The target is a GST C-terminal domain-containing protein from the tapeworm family Hymenolepididae. Its site is a largely helical surface where leucines and valines lie among charged side chains.

Target sequence: MNSKDLQLLKMGEEQAYLIPKSDYELALQLQYLEWKDKFLSQQGDKKSQRILLNQLSEDMISKTFLSGCNLRVIDLVIAEIIQEHVQNLSFDEKESLHGLLRWYSTVQKHQPCLVAIPFQRTKIY

The starting design is a 65-residue minibinder that meets this surface with two helices: MPESIAERIERLFREVNRLSERIARASARDPGSPEVRELREELAEVLEELLRALIELAREERRHH

Predicted complex (target, then binder):
Amino acid sequence: MNSKDLQLLKMGEEQAYLIPKSDYELALQLQYLEWKDKFLSQQGDKKSQRILLNQLSEDMISKTFLSGCNLRVIDLVIAEIIQEHVQNLSFDEKESLHGLLRWYSTVQKHQPCLVAIPFQRTKIY
Amino acid sequence: MPESIAERIERLFREVNRLSERIARASARDPGSPEVRELREELAEVLEELLRALIELAREERRHH
């Protein structure tokens, strides 16, 4: 086992849920990266960005996380990108984005663990 | 000196942890500050770099099957 393999083993115990495990999952994550680029390219065009948020919300109705059942780094990427938009949603807008907001809330519950854990074996508060 | 994929992933995880701690401290002082906004933008960039590195690593692992 070489040095690279030892580093990966050390990461794998606490960070295994971050690594894509299938070609299908990799393809989904690349599609969400494309969604991200499109969303950011529409900065200043609130109608276009809302259409993209609606599309994401519909996509998330049937899934727990963007890649399926497991939290991945793509969930964190997308959550950080849209964080200001989600915080600024009106009550009526929140009613129309059920899938998005459920997903976002779920990611937030895991966010301190994920963000705080990648290089830490225990959290310090 | 070129950085290996494993070294890049380790560096990016350290940056994520560093930025998260800075965001927590800055948010405790002033959650709406320009500093918090700038740090969150930086975190988003680092997370994307990390994701792309993890995808590259996953593709290399699959080539060994």

All structures and binding effects described here are computed, not measured. Each design is built on and compared with the best so far, called the reference, and its changes carry forward only if it does better. Target residues are marked as such; all others belong to the binder.

Q: Does changing Ile5 to Gln, Glu48 to Gln and Arg62 to Glu reduce binding?

A: Yes, predicted binding falls, and the binder cannot be placed reliably. Ile5 has no steady contact in the reference, but on the second helix Glu48 and Arg62 form salt bridges with target Lys36 and Asp23, respectively. Neutralizing one charge and reversing the other may explain the loss.

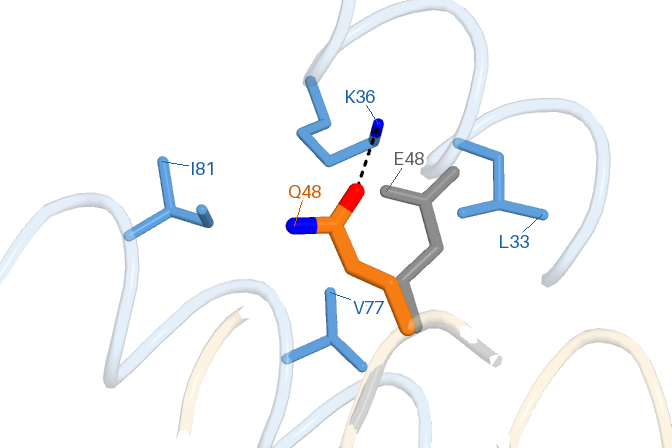
Glu48 to Gln near target Leu33 and Lys36, with the old side chain gray, the new one orange and target residues blue. Dashes in these pictures mark polar contacts in a single prediction; the text goes by what most predictions agree on, which may be fewer bonds.

Q: Would Ile9 to Val, Leu54 to His and Glu61 to Pro hurt how this binder sticks?

A: Yes, they're predicted to hurt, leaving its position uncertain. Leu54 normally rests against target Val73, while Ile9 and Glu61 make little contact. Histidine is more polar than leucine and proline disrupts helices, so either could contribute.

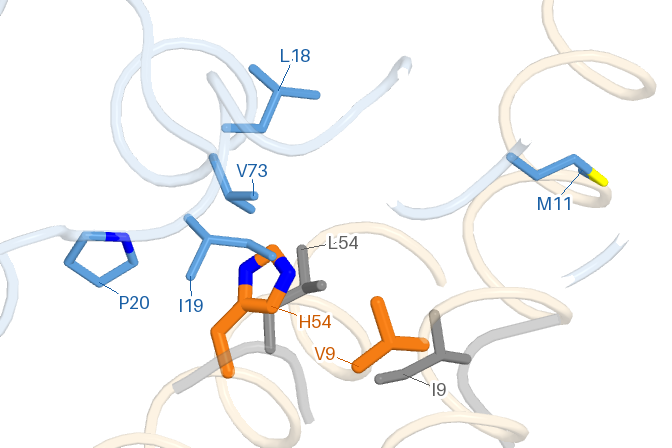
Leu54 to His and Ile9 to Val, with target Met11, Ile19 and Val73.

Q: Is Glu10 to Leu enhancing, neutral or detrimental for affinity?

A: Neutral, by prediction. Leucine reaches target Met11 from the first helix, where glutamate has no steady partner. But the binder shifts and loses contacts with target Val115 and Leu33, perhaps cancelling the gain.

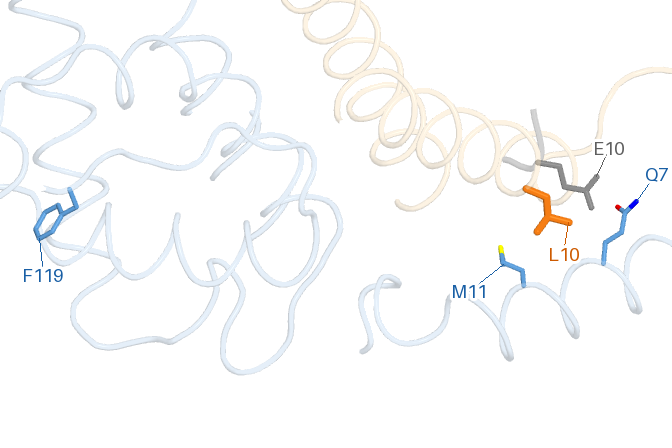
Glu10 to Leu, with target Gln7, Met11 and Phe119.

Q: Does Ala44 to Val reduce binding?

A: No, predicted binding holds. The larger valine presses against target Glu80 and Ile81, which alanine only grazes, but contacts elsewhere are traded with no net benefit.

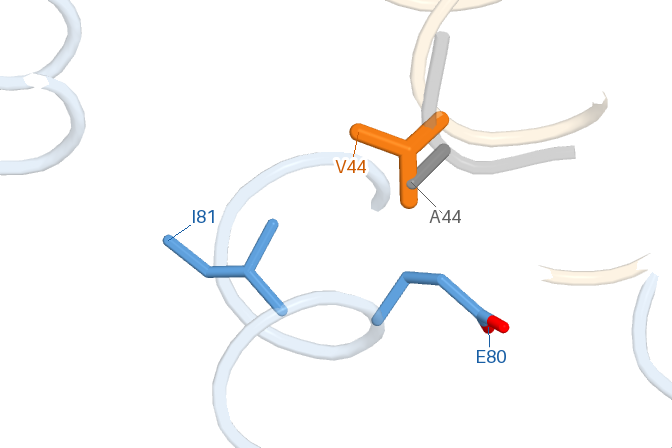
Ala44 to Val, with target Glu80 and Ile81.

Q: Would Ile9 to Val, Glu10 to Thr and Arg52 to His hurt the binder's grip?

A: Yes, they're expected to hurt, and no dependable arrangement emerges. Of the original residues, only Arg52 steadily touches the target, at Leu33. Losing its long side chain may matter, though the changes aren't separated.

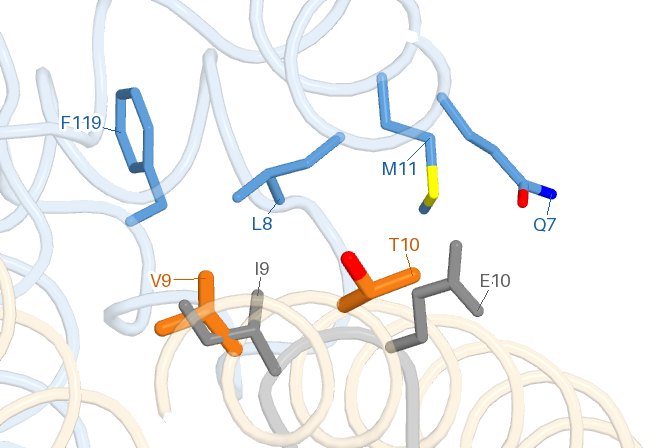
Glu10 to Thr and Ile9 to Val, with target Leu8 and Met11.

Q: How does Leu51 to Tyr classify: enhancing, neutral or detrimental?

A: Strongly detrimental in the prediction, with no clear bound position. Leu51, on the second helix, nestles among target Leu33, Val73, Ile74 and Val77. This hydrophobic cluster probably lacks room for a large ring with a polar tip.

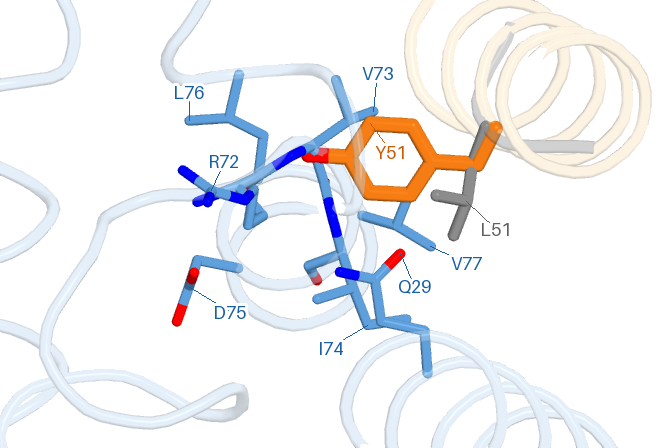
Leu51 to Tyr, overlaid on the reference's pose, with target Gln29, Val73, Ile74 and Val77.

Q: Does changing Arg37 to Tyr, Leu43 to Val and Leu47 to Val reduce binding?

A: Yes, computed binding drops sharply, and placement becomes unreliable. In the reference, Arg37 pairs with target Glu84, while Leu43 and Leu47 touch target Glu80 and Leu76. Removing the charge while shortening both leucines plausibly undermines this stretch of the second helix.

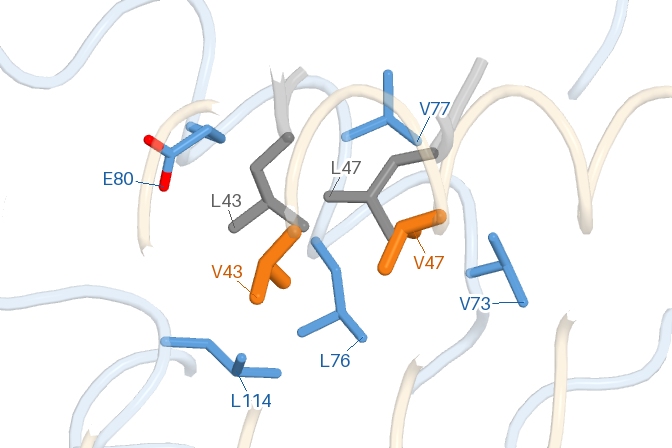
Leu47 to Val and Leu43 to Val, with target Leu76, Val77 and Glu80.

Q: Would Glu48 to Tyr hurt how the binder sticks?

A: Yes, it's predicted to hurt badly, leaving no convincing fit. Glu48 lies against target Leu33 and forms a salt bridge with target Lys36. Tyrosine adds bulk and removes the charge, and either may be costly.

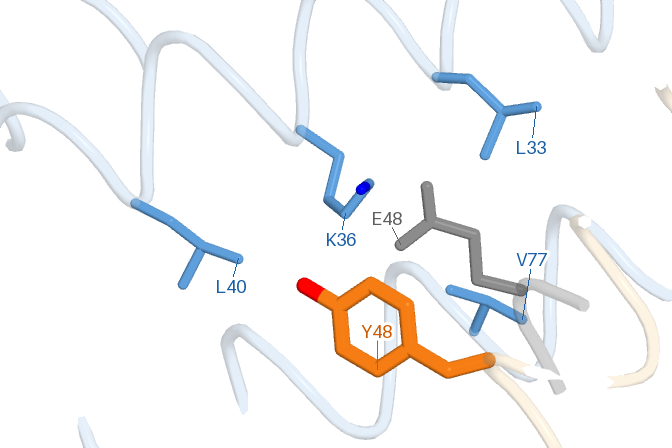
Glu48 to Tyr, with target Leu33, Lys36 and Leu40.

Q: Is Leu43 to Tyr enhancing, neutral or detrimental?

A: Enhancing, by prediction, and this design becomes the reference. Tyrosine keeps leucine's contact with target Glu80, reaches target Cys113 and hydrogen bonds to target Gln111. Its length and hydroxyl seem to suit this partly polar spot, even though the binder shifts and gives up contacts from Arg52 and Leu57.

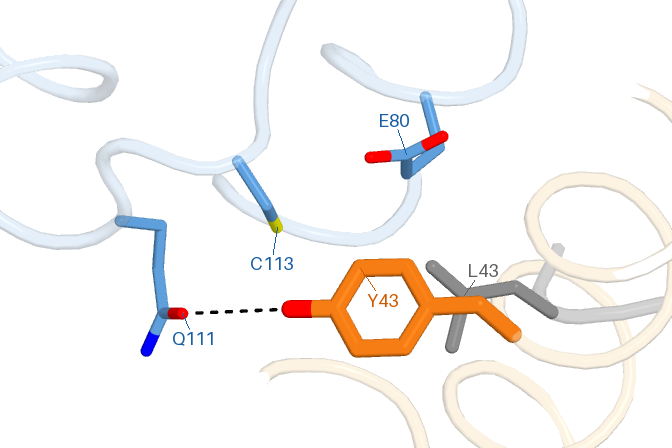
Leu43 to Tyr, with target Glu80, Gln111 and Cys113.

Q: Does Arg52 to Tyr reduce binding?

A: Yes, modelled binding weakens. Arginine sits near the like charge of target Lys36, whereas tyrosine leans on target Leu33. That looks helpful locally, but the binder moves, and lost packing against target Leu8, Lys36 and Asp23 may outweigh it.

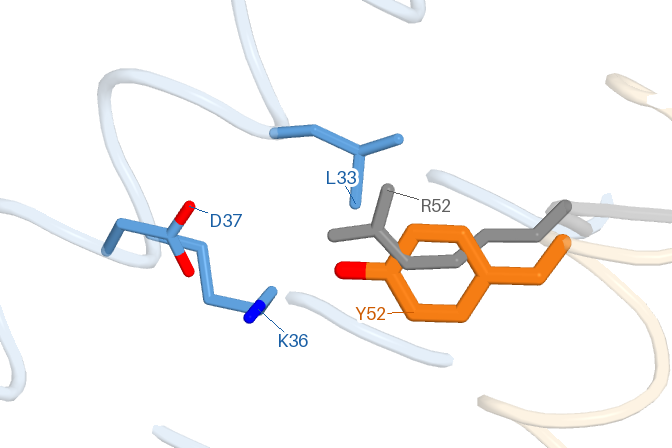
Arg52 to Tyr, with target Leu33, Lys36 and Asp37.

Q: Would Ala6 to Met, Ser20 to Ile and Arg40 to Leu hurt the binder's hold?

A: Yes, they're predicted to hurt greatly, and the binder finds no clear seat. Arg40 normally makes a salt bridge to target Glu80 and hydrogen bonds to target Gln83 and the target's Cys113 backbone, which leucine's side chain cannot do. Enlarging Ala6, against target Leu8, or Ser20, beside target Cys113, could also crowd the interface.

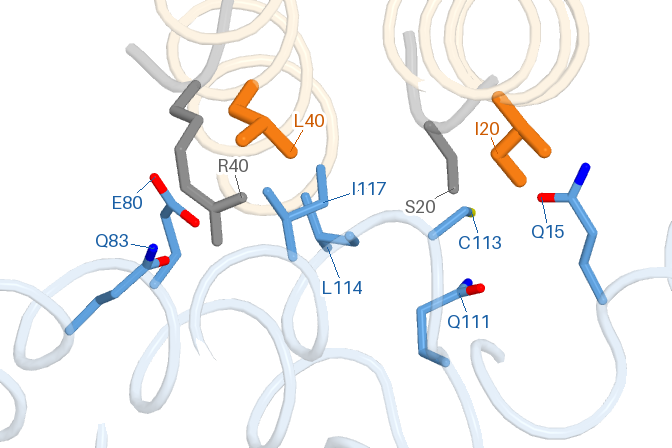
Arg40 to Leu and Ser20 to Ile, with target Glu80, Gln83 and Cys113.

Q: How does Leu47 to Ile classify: enhancing, neutral or detrimental?

A: Detrimental, as computed. Isoleucine keeps the contact with target Leu76 and adds target Val77, while the first helix both gains and loses partners. These contacts don't explain the decline.

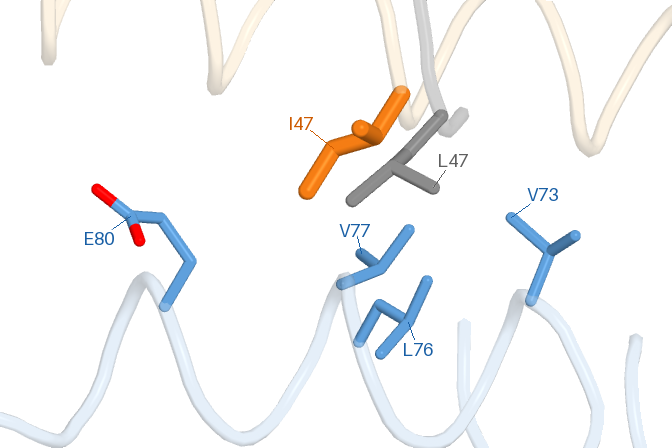
Leu47 to Ile, with target Leu76 and Val77.

Q: Does Glu48 to Lys reduce binding?

A: Yes, predicted binding falls steeply, with no trustworthy placement. The change puts a positive charge where glutamate pairs with target Lys36, and nearby target Asp37 apparently doesn't compensate. Every replacement tried at position 48 removes the negative charge, suggesting the salt bridge matters.

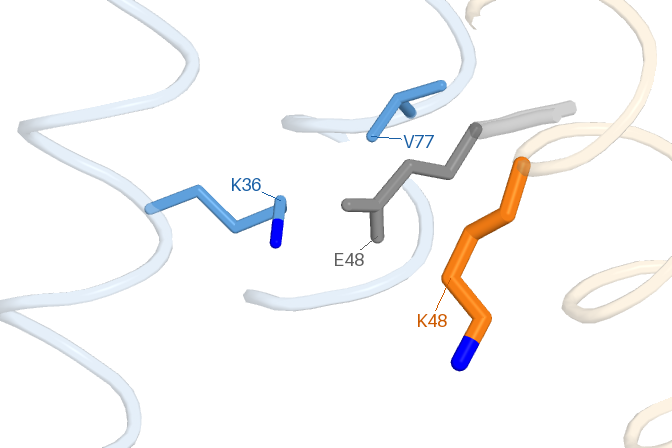
Glu48 to Lys, with target Lys36 and Val77.

Q: Would Phe13 to Met, Leu51 to Ala and Arg59 to Leu hurt how the binder sticks?

A: No, they're predicted to help a great deal, actually, and all three join Tyr43 in the new reference. Met13 touches target Gln15 as phenylalanine does, and Leu59 lacks any steady contact where arginine brushes target Leu30. Ala51 gives up target Val73, Ile74 and Val77, keeps target Leu33, and hydrogen bonds through its backbone to target Gln29. Next door, Arg52 gains a salt bridge to target Asp37. A small residue at 51 may let the helix settle closer, which fits tyrosine's poor showing there, but alanine is not tested alone.

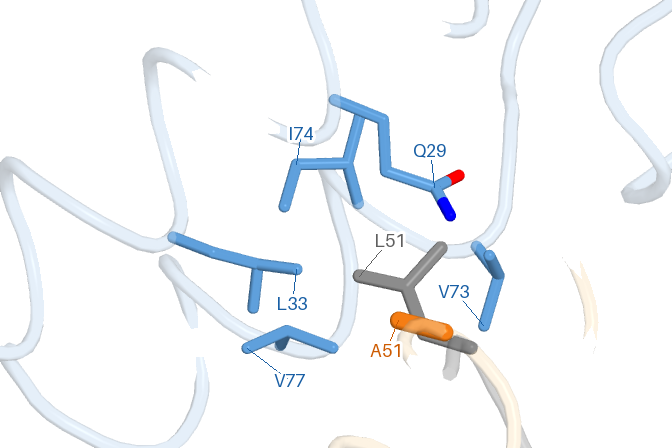
Leu51 to Ala, with target Gln29, Leu33, Val73, Ile74 and Val77.

Q: Is Ala24 to Ser enhancing, neutral or detrimental?

A: Neutral, in the prediction. Either side chain only skims target Cys113, so the added hydroxyl seems to have little to do. Elsewhere on the first helix, Asn17 loses its hydrogen bond to target Gln15.

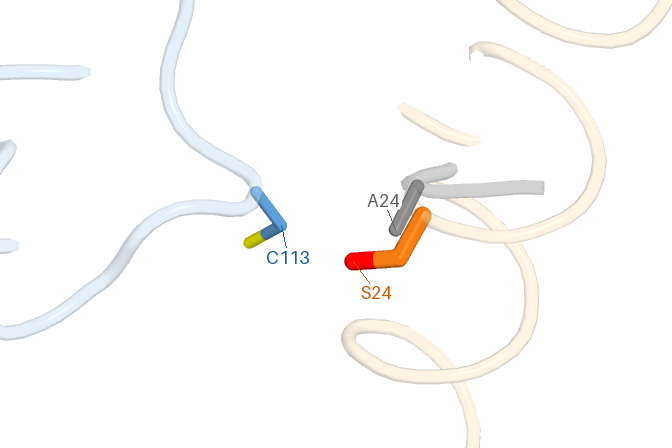
Ala24 to Ser, with target Cys113.

Q: Does Asn17 to Ala reduce binding?

A: No, computed binding holds. Alanine drops the hydrogen bond to target Gln15 and finds no steady replacement. Such a bond may be worth little when water can satisfy the same groups.

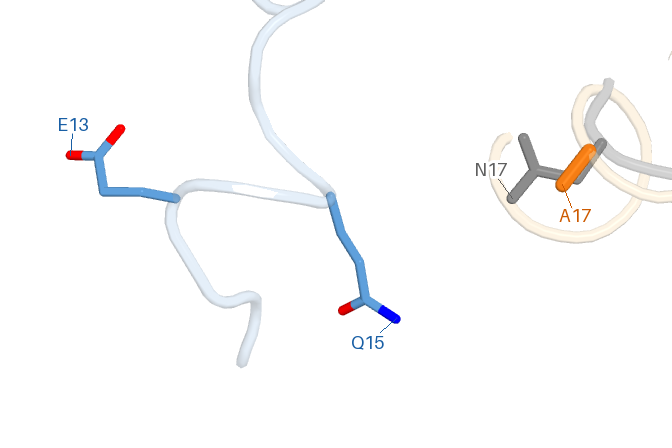
Asn17 to Ala, with target Glu13 and Gln15.

Q: Would Met13 to Thr hurt the binder's grip?

A: Yes, it's predicted to hurt. Threonine keeps target Gln15 and adds target Met11, while Ser20 loses its contact with target Cys113. The contacts offer no clear cause, though short, branched threonine generally suits a helix less well than methionine.

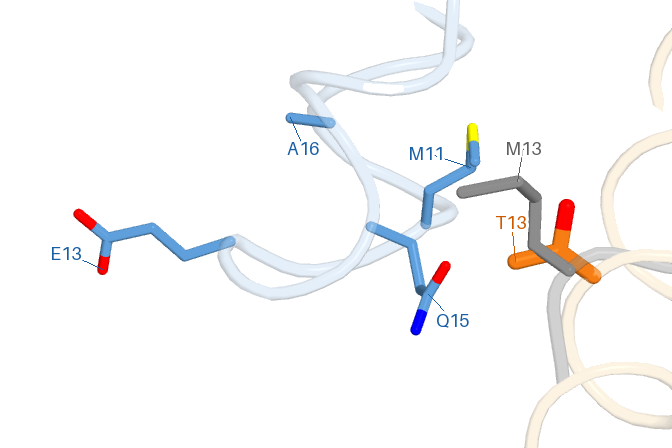
Met13 to Thr, with target Met11 and Gln15.

Q: How does Arg40 to Phe classify: enhancing, neutral or detrimental?

A: Strongly detrimental, as modelled, and where the binder sits becomes unclear. Arg40 pairs with target Glu80, hydrogen bonds to the backbone of target Cys113 and lies against target Val115. Phenylalanine offers neither a charge nor a side-chain hydrogen bond donor, a shortfall it shares with the leucine tried earlier and the likely cause of the drop.

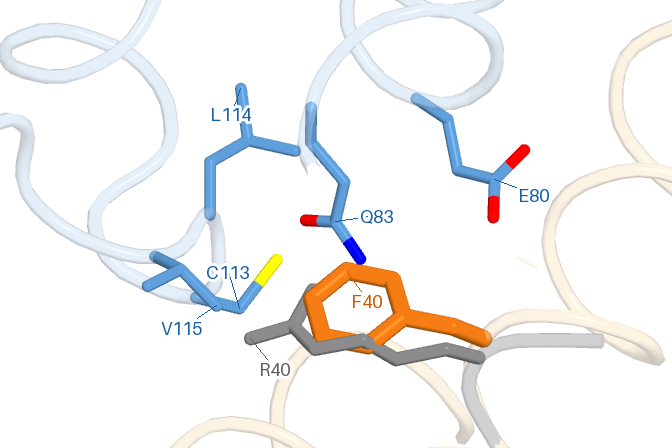
Arg40 to Phe, with target Glu80, Cys113 and Val115.

Q: Does Met13 to Phe reduce binding?

A: No, predicted binding holds about level, so methionine stays. The restored ring touches target Met11, Leu18 and Ile19 as well as target Gln15, to no clear advantage. This suggests the earlier large gain owes more to Ala51, Leu59 or both.

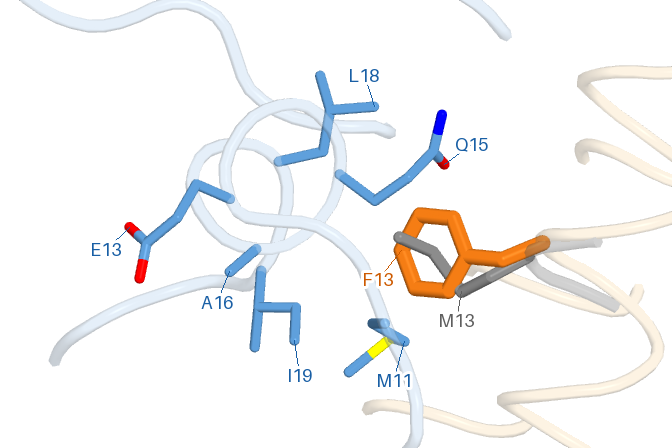
Met13 to Phe, with target Met11, Gln15, Leu18 and Ile19.

The best design overall carries Phe13 to Met, Leu43 to Tyr, Leu51 to Ala and Arg59 to Leu. It is predicted to bind far better than the start, with a confidently modelled interface.

Final sequence: MPESIAERIERLMREVNRLSERIARASARDPGSPEVRELREEYAEVLEELARALIELALEERRHH

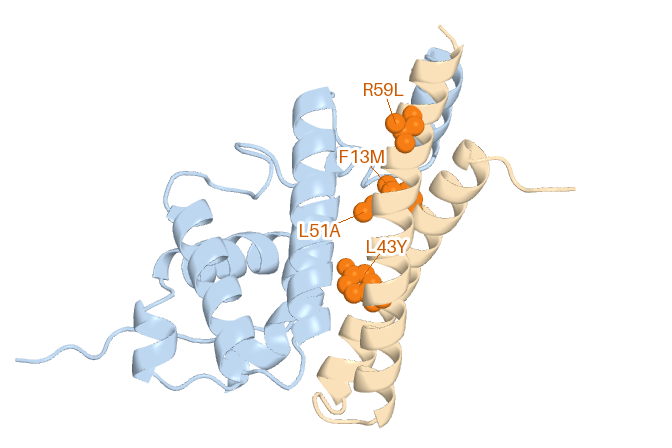
The whole final complex, with the target pale blue, the binder pale orange and side chains that differ from the start as orange spheres.

For this target, the predictions favor a binder whose second helix lays hydrophobic side chains between charged anchors. They call for arginine at 40, facing target Glu80 and the backbone of target Cys113, and glutamate at 48, facing target Lys36. Between them, they prefer tyrosine to leucine at 43, reaching toward target Cys113, and leucine to isoleucine at 47, against target Leu76 and Val77. Further along, they support arginine at 52 near target Asp37 and probably a small residue at 51 beside target Gln29 and Leu33, though alanine's contribution is never separated from that of Leu59.

The first helix looks more forgiving, accepting methionine or phenylalanine at 13, alanine at 17 and serine at 24. The predictions argue against threonine at 13, tyrosine at 51 or 52, and giving up the charge at either 40 or 48.